The starting design was a nanobody modelled against an Mth938-like domain-containing protein from Rhodospirillales.

Target sequence: MADSEPRAPAAGVPQVIQSYGGGGFRVAGQRHKGSLILHPRRAEPWPVAAGSDISLESLKGLLARDNAVEMLLVGCGPRFLAPPKDIAQAVRAAGAGLEWMTTAAACRTWNLLLVDERAVIAALIAVE

Starting nanobody: QVQLVETGGGLVQAGGSLRLSCAASGNISIIADFGWFRQAPGKQRELVAAIIATGFTLYADSVKGRFTISRDNTKGSVYLQMNSLKPEDTAVYYCAALGDGSVSFLNGYWGRGTQVTVSS

A model of the two together, with the target as the first chain:
């Protein structure tokens, strides 16, 4: 009976991940193609196709002081790849925690973190 | 294909401690994450603690510093050490497990629960 029209542009809807795969994600009732940045109440595209392409430049805007992020959660794709040293160092220097894992694990972890409404941002590489 | 059984619940005085155990059986190799949830009478079920395959742990704010989750992957077991218990911790405590294919514990495996009662 509920209308399924998404409200993604109107901030404030919790960005719960419902599924992943097929090169994208379903989040808060909305399908997203490609890799994705999630904030607790909004989503934005992340133009990074593969875990090996993740760079500090692609993430450093998320660490800006006005985001007040406590934790950056990275889903690095279908298989674990070690985080580049400069990314780990930059996240630590911003006073935030870094959790780096496969995309599947990150999706599960994100949904748990949303329960607490923490200052967390996720950067998720899309998988097939 | 996975069954979860909680033990260790009971009656304890405020300020006391309990250790909950959850034993998984069946195809335990598919389990990625474990969680402990609780439900007090008249309240919604809430997350208490979770432990991710990577070893990362999460706690509800109401239990931080008092409760500790841990796991033994060789036994397929997860534990919840509960210290400095308060009457508001009174609830049925549920063990839950989640495999790689799901993104929500709601679609995971659940135990029957164990009662914890904290008297003042």
């Amino acid at each position: 009976m509920a209308d399924s029209e998404p409200r993604a542009p109107a901030a404030g809807v919790p960005q719960v991940i419902q599924s992943y795969g097929g090169g994208g994600f379903r989040v808060a009732g909305q399908r997203h193609k490609g890799s994705l940045i999630l904030h607790p109440r909004r989503a934005e595209p992340w133009p990074v196709a593969a875990g090996s392409d993740i760079s500090l430049e692609s993430l450093k805007g998320l660490l800006a002081r006005d985001n007040a992020v406590e934790m950056l959660l990275v889903g690095c794709g279908p298989r674990f790849l070690a985080p580049p040293k400069d990314i780990a160092q930059a996240v630590r220097a911003a006073g935030a925690g870094l959790e780096w894992m496969t995309t599947a694990a990150a999706c599960r972890t994100w949904n748990l973190l949303l329960v607490d409404e923490r200052a967390v941002i996720a950067a998720l590489i899309a998988v097939e | 294909q996975v069954q979860l059984v909680e033990t260790g619940g009971g009656l304890v005085q405020a300020g006391g401690s309990l250790r909950l155990s959850c034993a998984a059986s069946g195809n335990i190799s598919i389990i990625a994450d474990f969680g402990w949830f609780r439900q007090a009478p008249g309240k919604q079920r809430e997350l208490v603690a979770a432990i991710i395959a990577t070893g990362f742990t999460l706690y509800a704010d109401s239990v931080k510093g008092r409760f500790t989750i841990s796991r033994d992957n060789t036994k397929g077991s997860v534990y919840l050490q509960m210290n400095s218990l308060k009457p508001e911790d009174t609830a049925v405590y549920y063990c839950a497990a989640l495999g790689d294919g799901s993104v929500s514990f709601l679609n995971g495996y659940w135990g029957r629960g164990t009662q914890v009662t904290v008297s003042s």

Numbering runs sequentially along each chain. Every structure and every effect on binding described here was a computational prediction, not a measurement.

The nanobody sat against a helical face of the target. Binder D33 and D100 formed salt bridges with target R108, with binder L98 packed alongside. Binder A50, L58 and F105 gathered around target L112, while binder F56 covered target M71, E99, T109 and L113. CDR3 also reached the strand carrying target Q18 and Y20.

The first mutant combined A32K, I52F, L98Y and D100Q. Binder A32, L98 and D100 had bordered target R108, and I52 had grazed target T109 and L112. The modelled interface deteriorated sharply, leaving no reliable pose. Removing an acid and adding a lysine near an arginine may have been unfavorable, as may the bulkier rings.

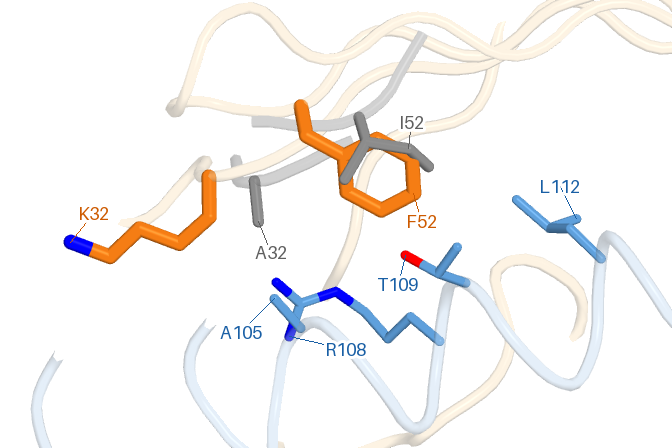
I52F and A32K are shown with old side chains gray, new ones orange, and target A105, R108, T109 and L112 blue. In every panel, a dashed line is a polar contact in that particular model; the discussion ignores those that don't recur across predictions.

D33S, I52V and F56R changed a salt-bridge partner of target R108, a light contact with target L112, and the ring over target L113. This mutant badly underperformed the starting design in silico and could not be placed with confidence. Lost charge pairing and lost aromatic packing were both plausible causes.

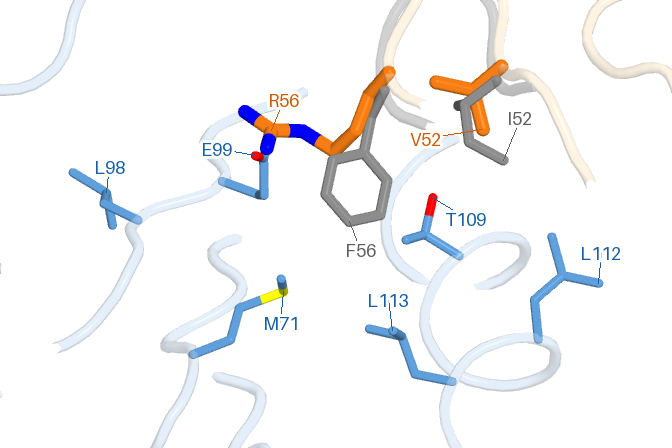
F56R and I52V are overlaid on the parent's pose near target M71, E99, T109, L112 and L113.

Next came T54S, L58K and D100E. Binder T54 had brushed target M101, L58 had rested on target L112 and L113, and D100 had bonded to target Y20 and R108. The modelled interface improved greatly, and this mutant became the parent. Binder K58 still packed against target L112, hydrogen-bonded to its backbone and formed a salt bridge with target D116. Lysine can suit such a site because its hydrocarbon stem ends in a charge. Binder S54 settled against target M101 and V103 gained target I17, although E100 only skimmed its predecessor's partners. No substitution could be credited alone.

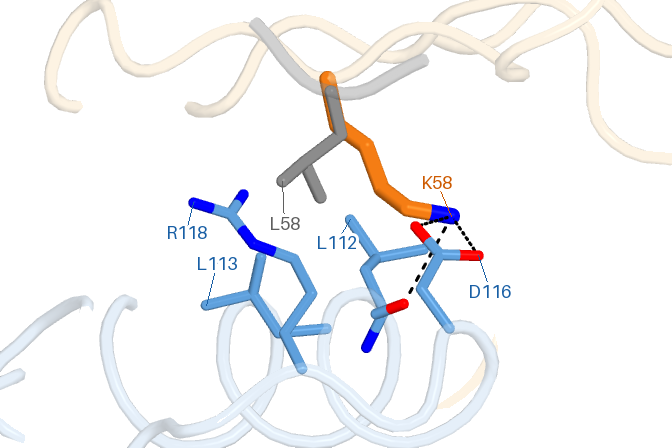
L58K is shown with target L112, L113, D116 and R118.

I30S, S54T, L98G and N107G altered two residues without steady contacts, along with S54 on target M101 and L98 on target R108. The result fell far below the parent in silico. Binder T54 kept the methionine contact, but G98 made no lasting contact, and I52 came away from target L112. The glycines may have removed support for the arginine and loosened CDR3.

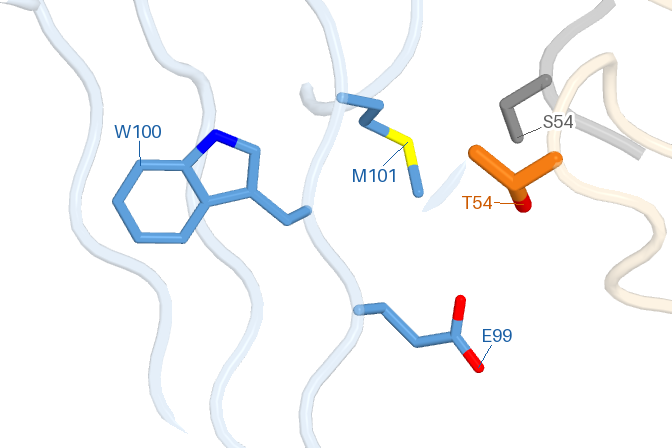
S54T is shown beside target E99, W100 and M101.

A53S, G99E, G101R and V103T followed. Binder A53 and G99 had grazed target R108, G101 had made a backbone hydrogen bond to target Y20, and V103 had lain across target I17, Q18 and Y20. This mutant outperformed the parent in silico and replaced it. Binder S53 now hydrogen-bonded to target R108, R101 packed against target Y20 and bonded to its backbone, and T103 bonded to the backbone of target I17 and Q18. Binder E100 also gained contacts with target A104 and R108. The added hydrogen bonds probably helped; threonine, for example, offers a hydroxyl while keeping roughly valine's shape.

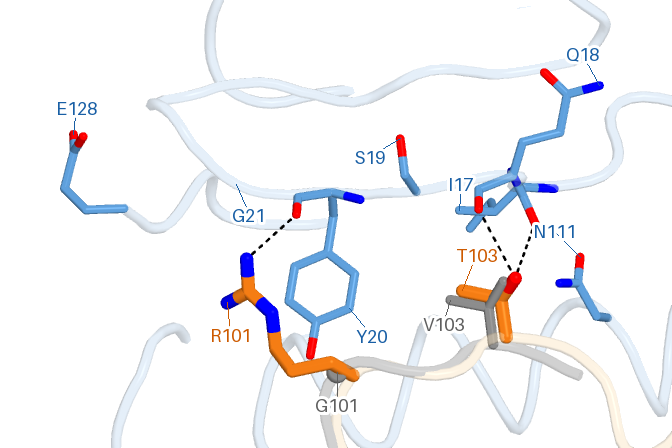
V103T and G101R are shown with target I17, Q18, Y20, N111 and E128.

D33T, S53A and S54G replaced two polar partners of target R108 and the serine against target M101. The modelled interface deteriorated severely, with no dependable pose. Threonine lacks aspartate's charge and alanine lacks serine's hydroxyl, so the arginine was probably left poorly satisfied.

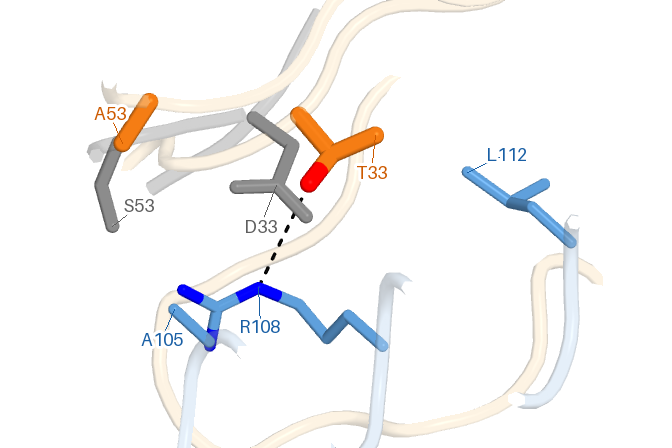
D33T and S53A are shown with target A105, R108 and L112.

In the mutant carrying D33E, S53R, F56R and E100M, three of the old residues had bonded to target R108, while F56 had covered target E99, T109 and L113. It greatly underperformed in silico, and its placement was uncertain. Although binder position 33 stayed acidic, two extra arginines may have crowded the site and repelled the target's own.

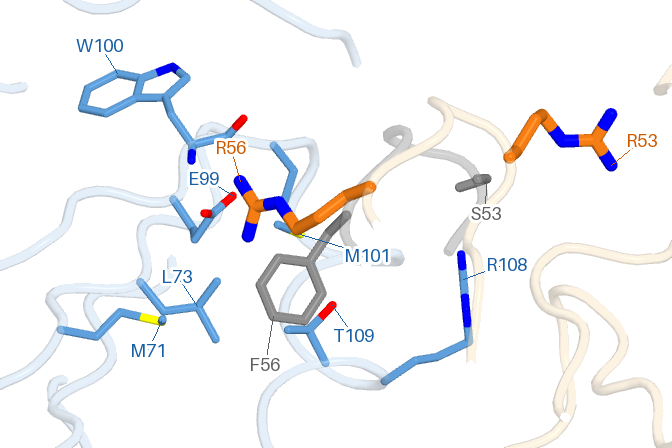
F56R and S53R are overlaid on the parent's pose near target M71, E99, M101, R108 and T109.

D33G, E99N and S102K changed the aspartate paired with target R108 and two binder residues that only brushed it. The modelled interface became much worse. Binder K102 made a backbone hydrogen bond to that arginine, but G33 had no stable contact, and binder S53 and K58 lost hydrogen bonds. Contacts gained elsewhere apparently could not make up for these losses and the missing salt bridge.

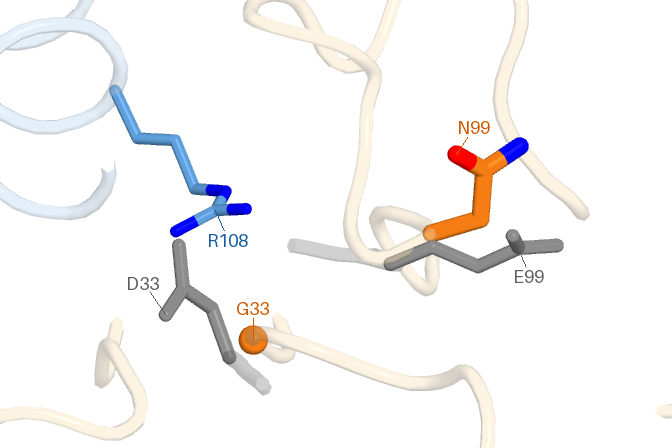
D33G and E99N are shown with target R108.

D33Q, I52Y and F105Y involved the same aspartate, plus two hydrophobic residues resting on target L112. In silico, the mutant trailed the parent by a wide margin and found no convincing pose. Glutamine cannot form a salt bridge, and the tyrosines may have been too large or polar for the leucine patch.

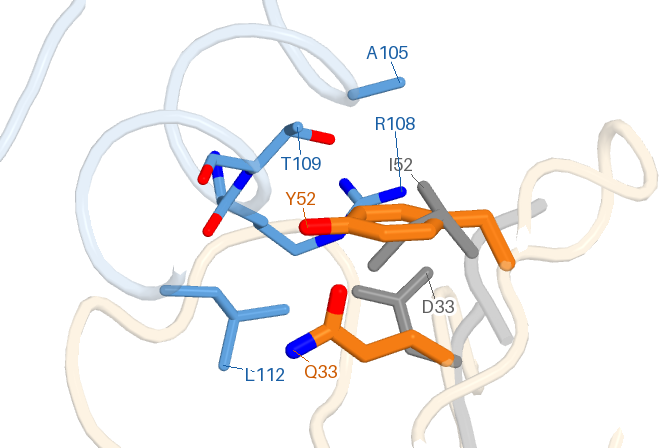
I52Y and D33Q are overlaid on the parent's pose near target A105, R108, T109 and L112.

Of the residues replaced by T57I, S102T and S104L, binder S102 had grazed target R108 and the others had no steady partner. The modelled interface improved, making this the new parent. Binder L104 packed against target V16 and N111, while I57 stayed clear of the target and T102 remained marginal. The new hydrophobic contact was the likeliest benefit, though it was not tested alone, and binder K58 lost its hydrogen bond to the target backbone.

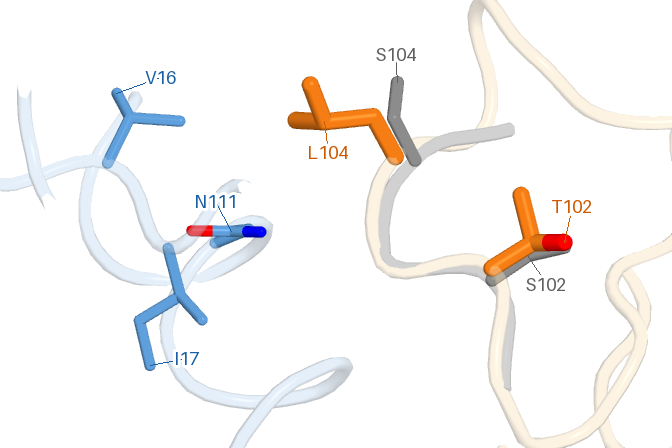
S104L and S102T are shown with target V16, I17 and N111.

D33W, F56W, R101N and T103S were then tried together. Binder D33 and F56 had engaged the target helix, R101 the backbone of target Y20 and E128, and T103 that of target I17 and Q18. The mutant underperformed heavily in silico, without a trustworthy pose. The tryptophans may not have fitted, and an acid facing target R108 was gone.

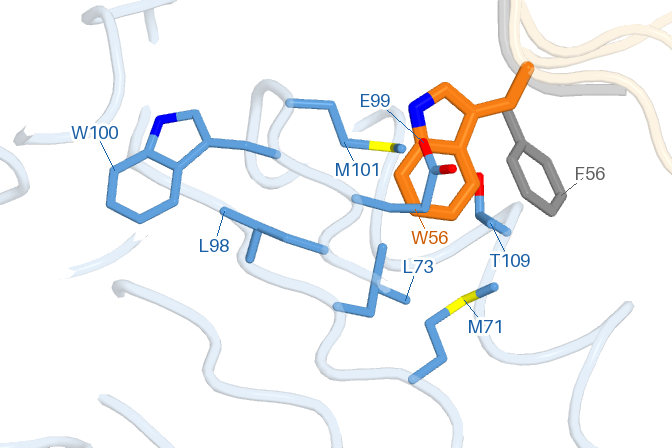
F56W is overlaid on the parent's pose near target M71, E99, M101 and T109.

D33Y, I52W and F56K replaced residues touching target R108, L112 and L113, respectively. The modelled interface deteriorated markedly, and the nanobody adopted a different pose. Binder Y33 and W52 lay against target V115 and D116, while K56 had no steady partner. Their new contacts apparently did not compensate for leaving the original arrangement.

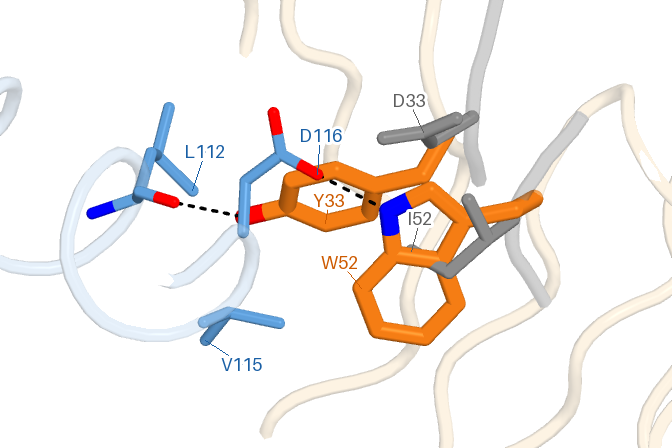
I52W and D33Y are shown near target L112, V115 and D116, with the parent overlaid on the new pose.

D33E, F56W and R101L altered the acid at target R108, the ring over target T109 and L113, and the arginine against target Y20. This mutant fared far worse in silico, and no pose was credible. The first two substitutions kept their chemical class but added size, suggesting a tight fit, although losing the arginine's hydrogen bonds could also have been responsible.

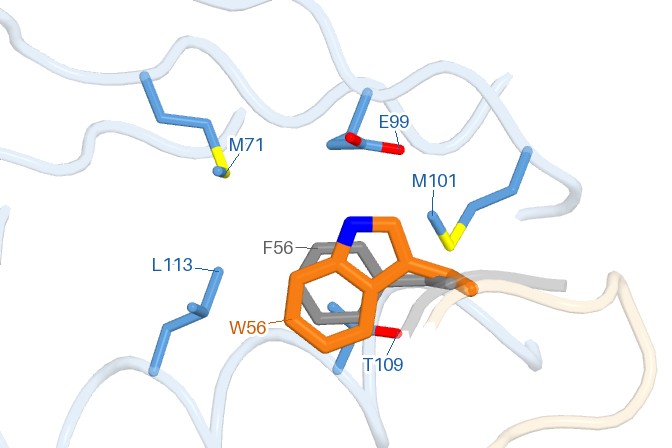
F56W is overlaid on the parent's pose beside target M71, E99, M101, T109 and L113.

With S53R, S54N, T103H and F105S, the affected contacts included target R108, M101, the I17 and Q18 backbone, and L112, respectively. A steep deterioration of the modelled interface followed. With no reliable pose, contacts could not explain it, but three small residues had grown and a hydrophobic ring had vanished.

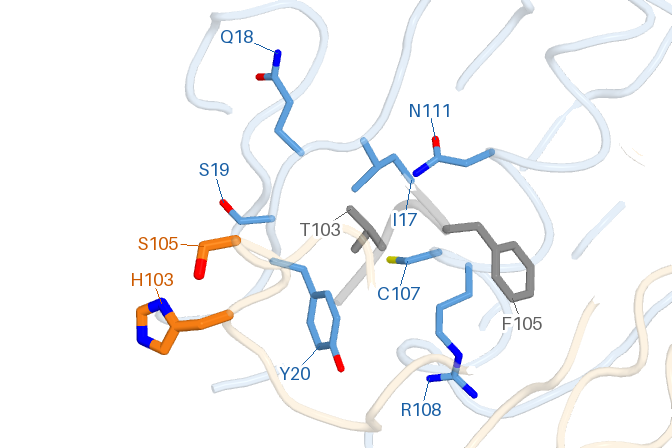
T103H and F105S are overlaid on the parent's pose near target I17, Q18, Y20, R108 and N111.

A32Y, F56T and L98F changed two neighbors of target R108 and the ring covering target E99, T109 and L113. The mutant strongly underperformed the parent in silico and had no well-defined placement. Crowding around the arginine and reduced packing at binder position 56 were possible reasons.

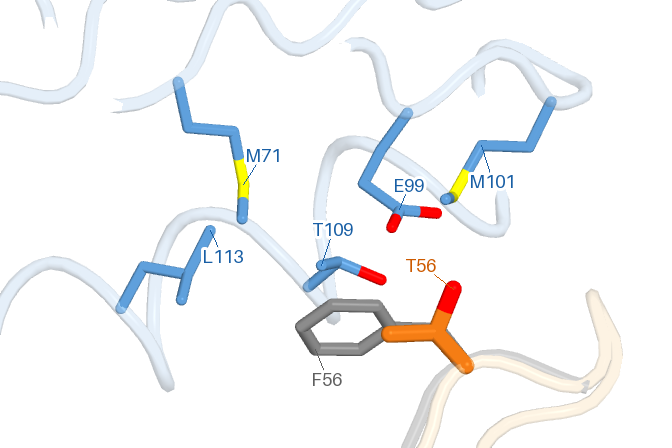
F56T is overlaid on the parent's pose near target M71, E99, M101, T109 and L113.

The best design overall carried A53S, T54S, T57I, L58K, G99E, D100E, G101R, S102T, V103T and S104L. It far outperformed the start in silico, with a confidently predicted interface that also included a salt bridge from binder framework residue D61 to target R118.

Final nanobody: QVQLVETGGGLVQAGGSLRLSCAASGNISIIADFGWFRQAPGKQRELVAAIISSGFIKYADSVKGRFTISRDNTKGSVYLQMNSLKPEDTAVYYCAALEERTTLFLNGYWGRGTQVTVSS

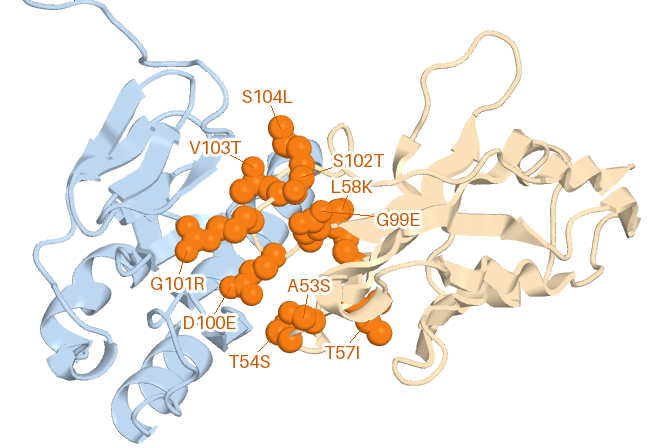
The final complex is shown with the target pale blue, the binder pale orange and the substituted side chains as orange spheres.

For this target, the predictions favor surrounding target R108 with an aspartate at binder position 33, a small hydrogen-bonding residue at 53 and leucine at 98. They favor hydrophobic cover over target L112 and L113 from binder I52, F56 and F105, with binder K58 reaching target D116. In CDR3, they favor R101 and T103 to bond with the target backbone, and L104 to cover target V16. They argue against replacing binder D33 or F56, or putting bulky residues at binder positions 32, 52 and 53. Every mutant that did so was predicted to be far worse, although each carried other substitutions too.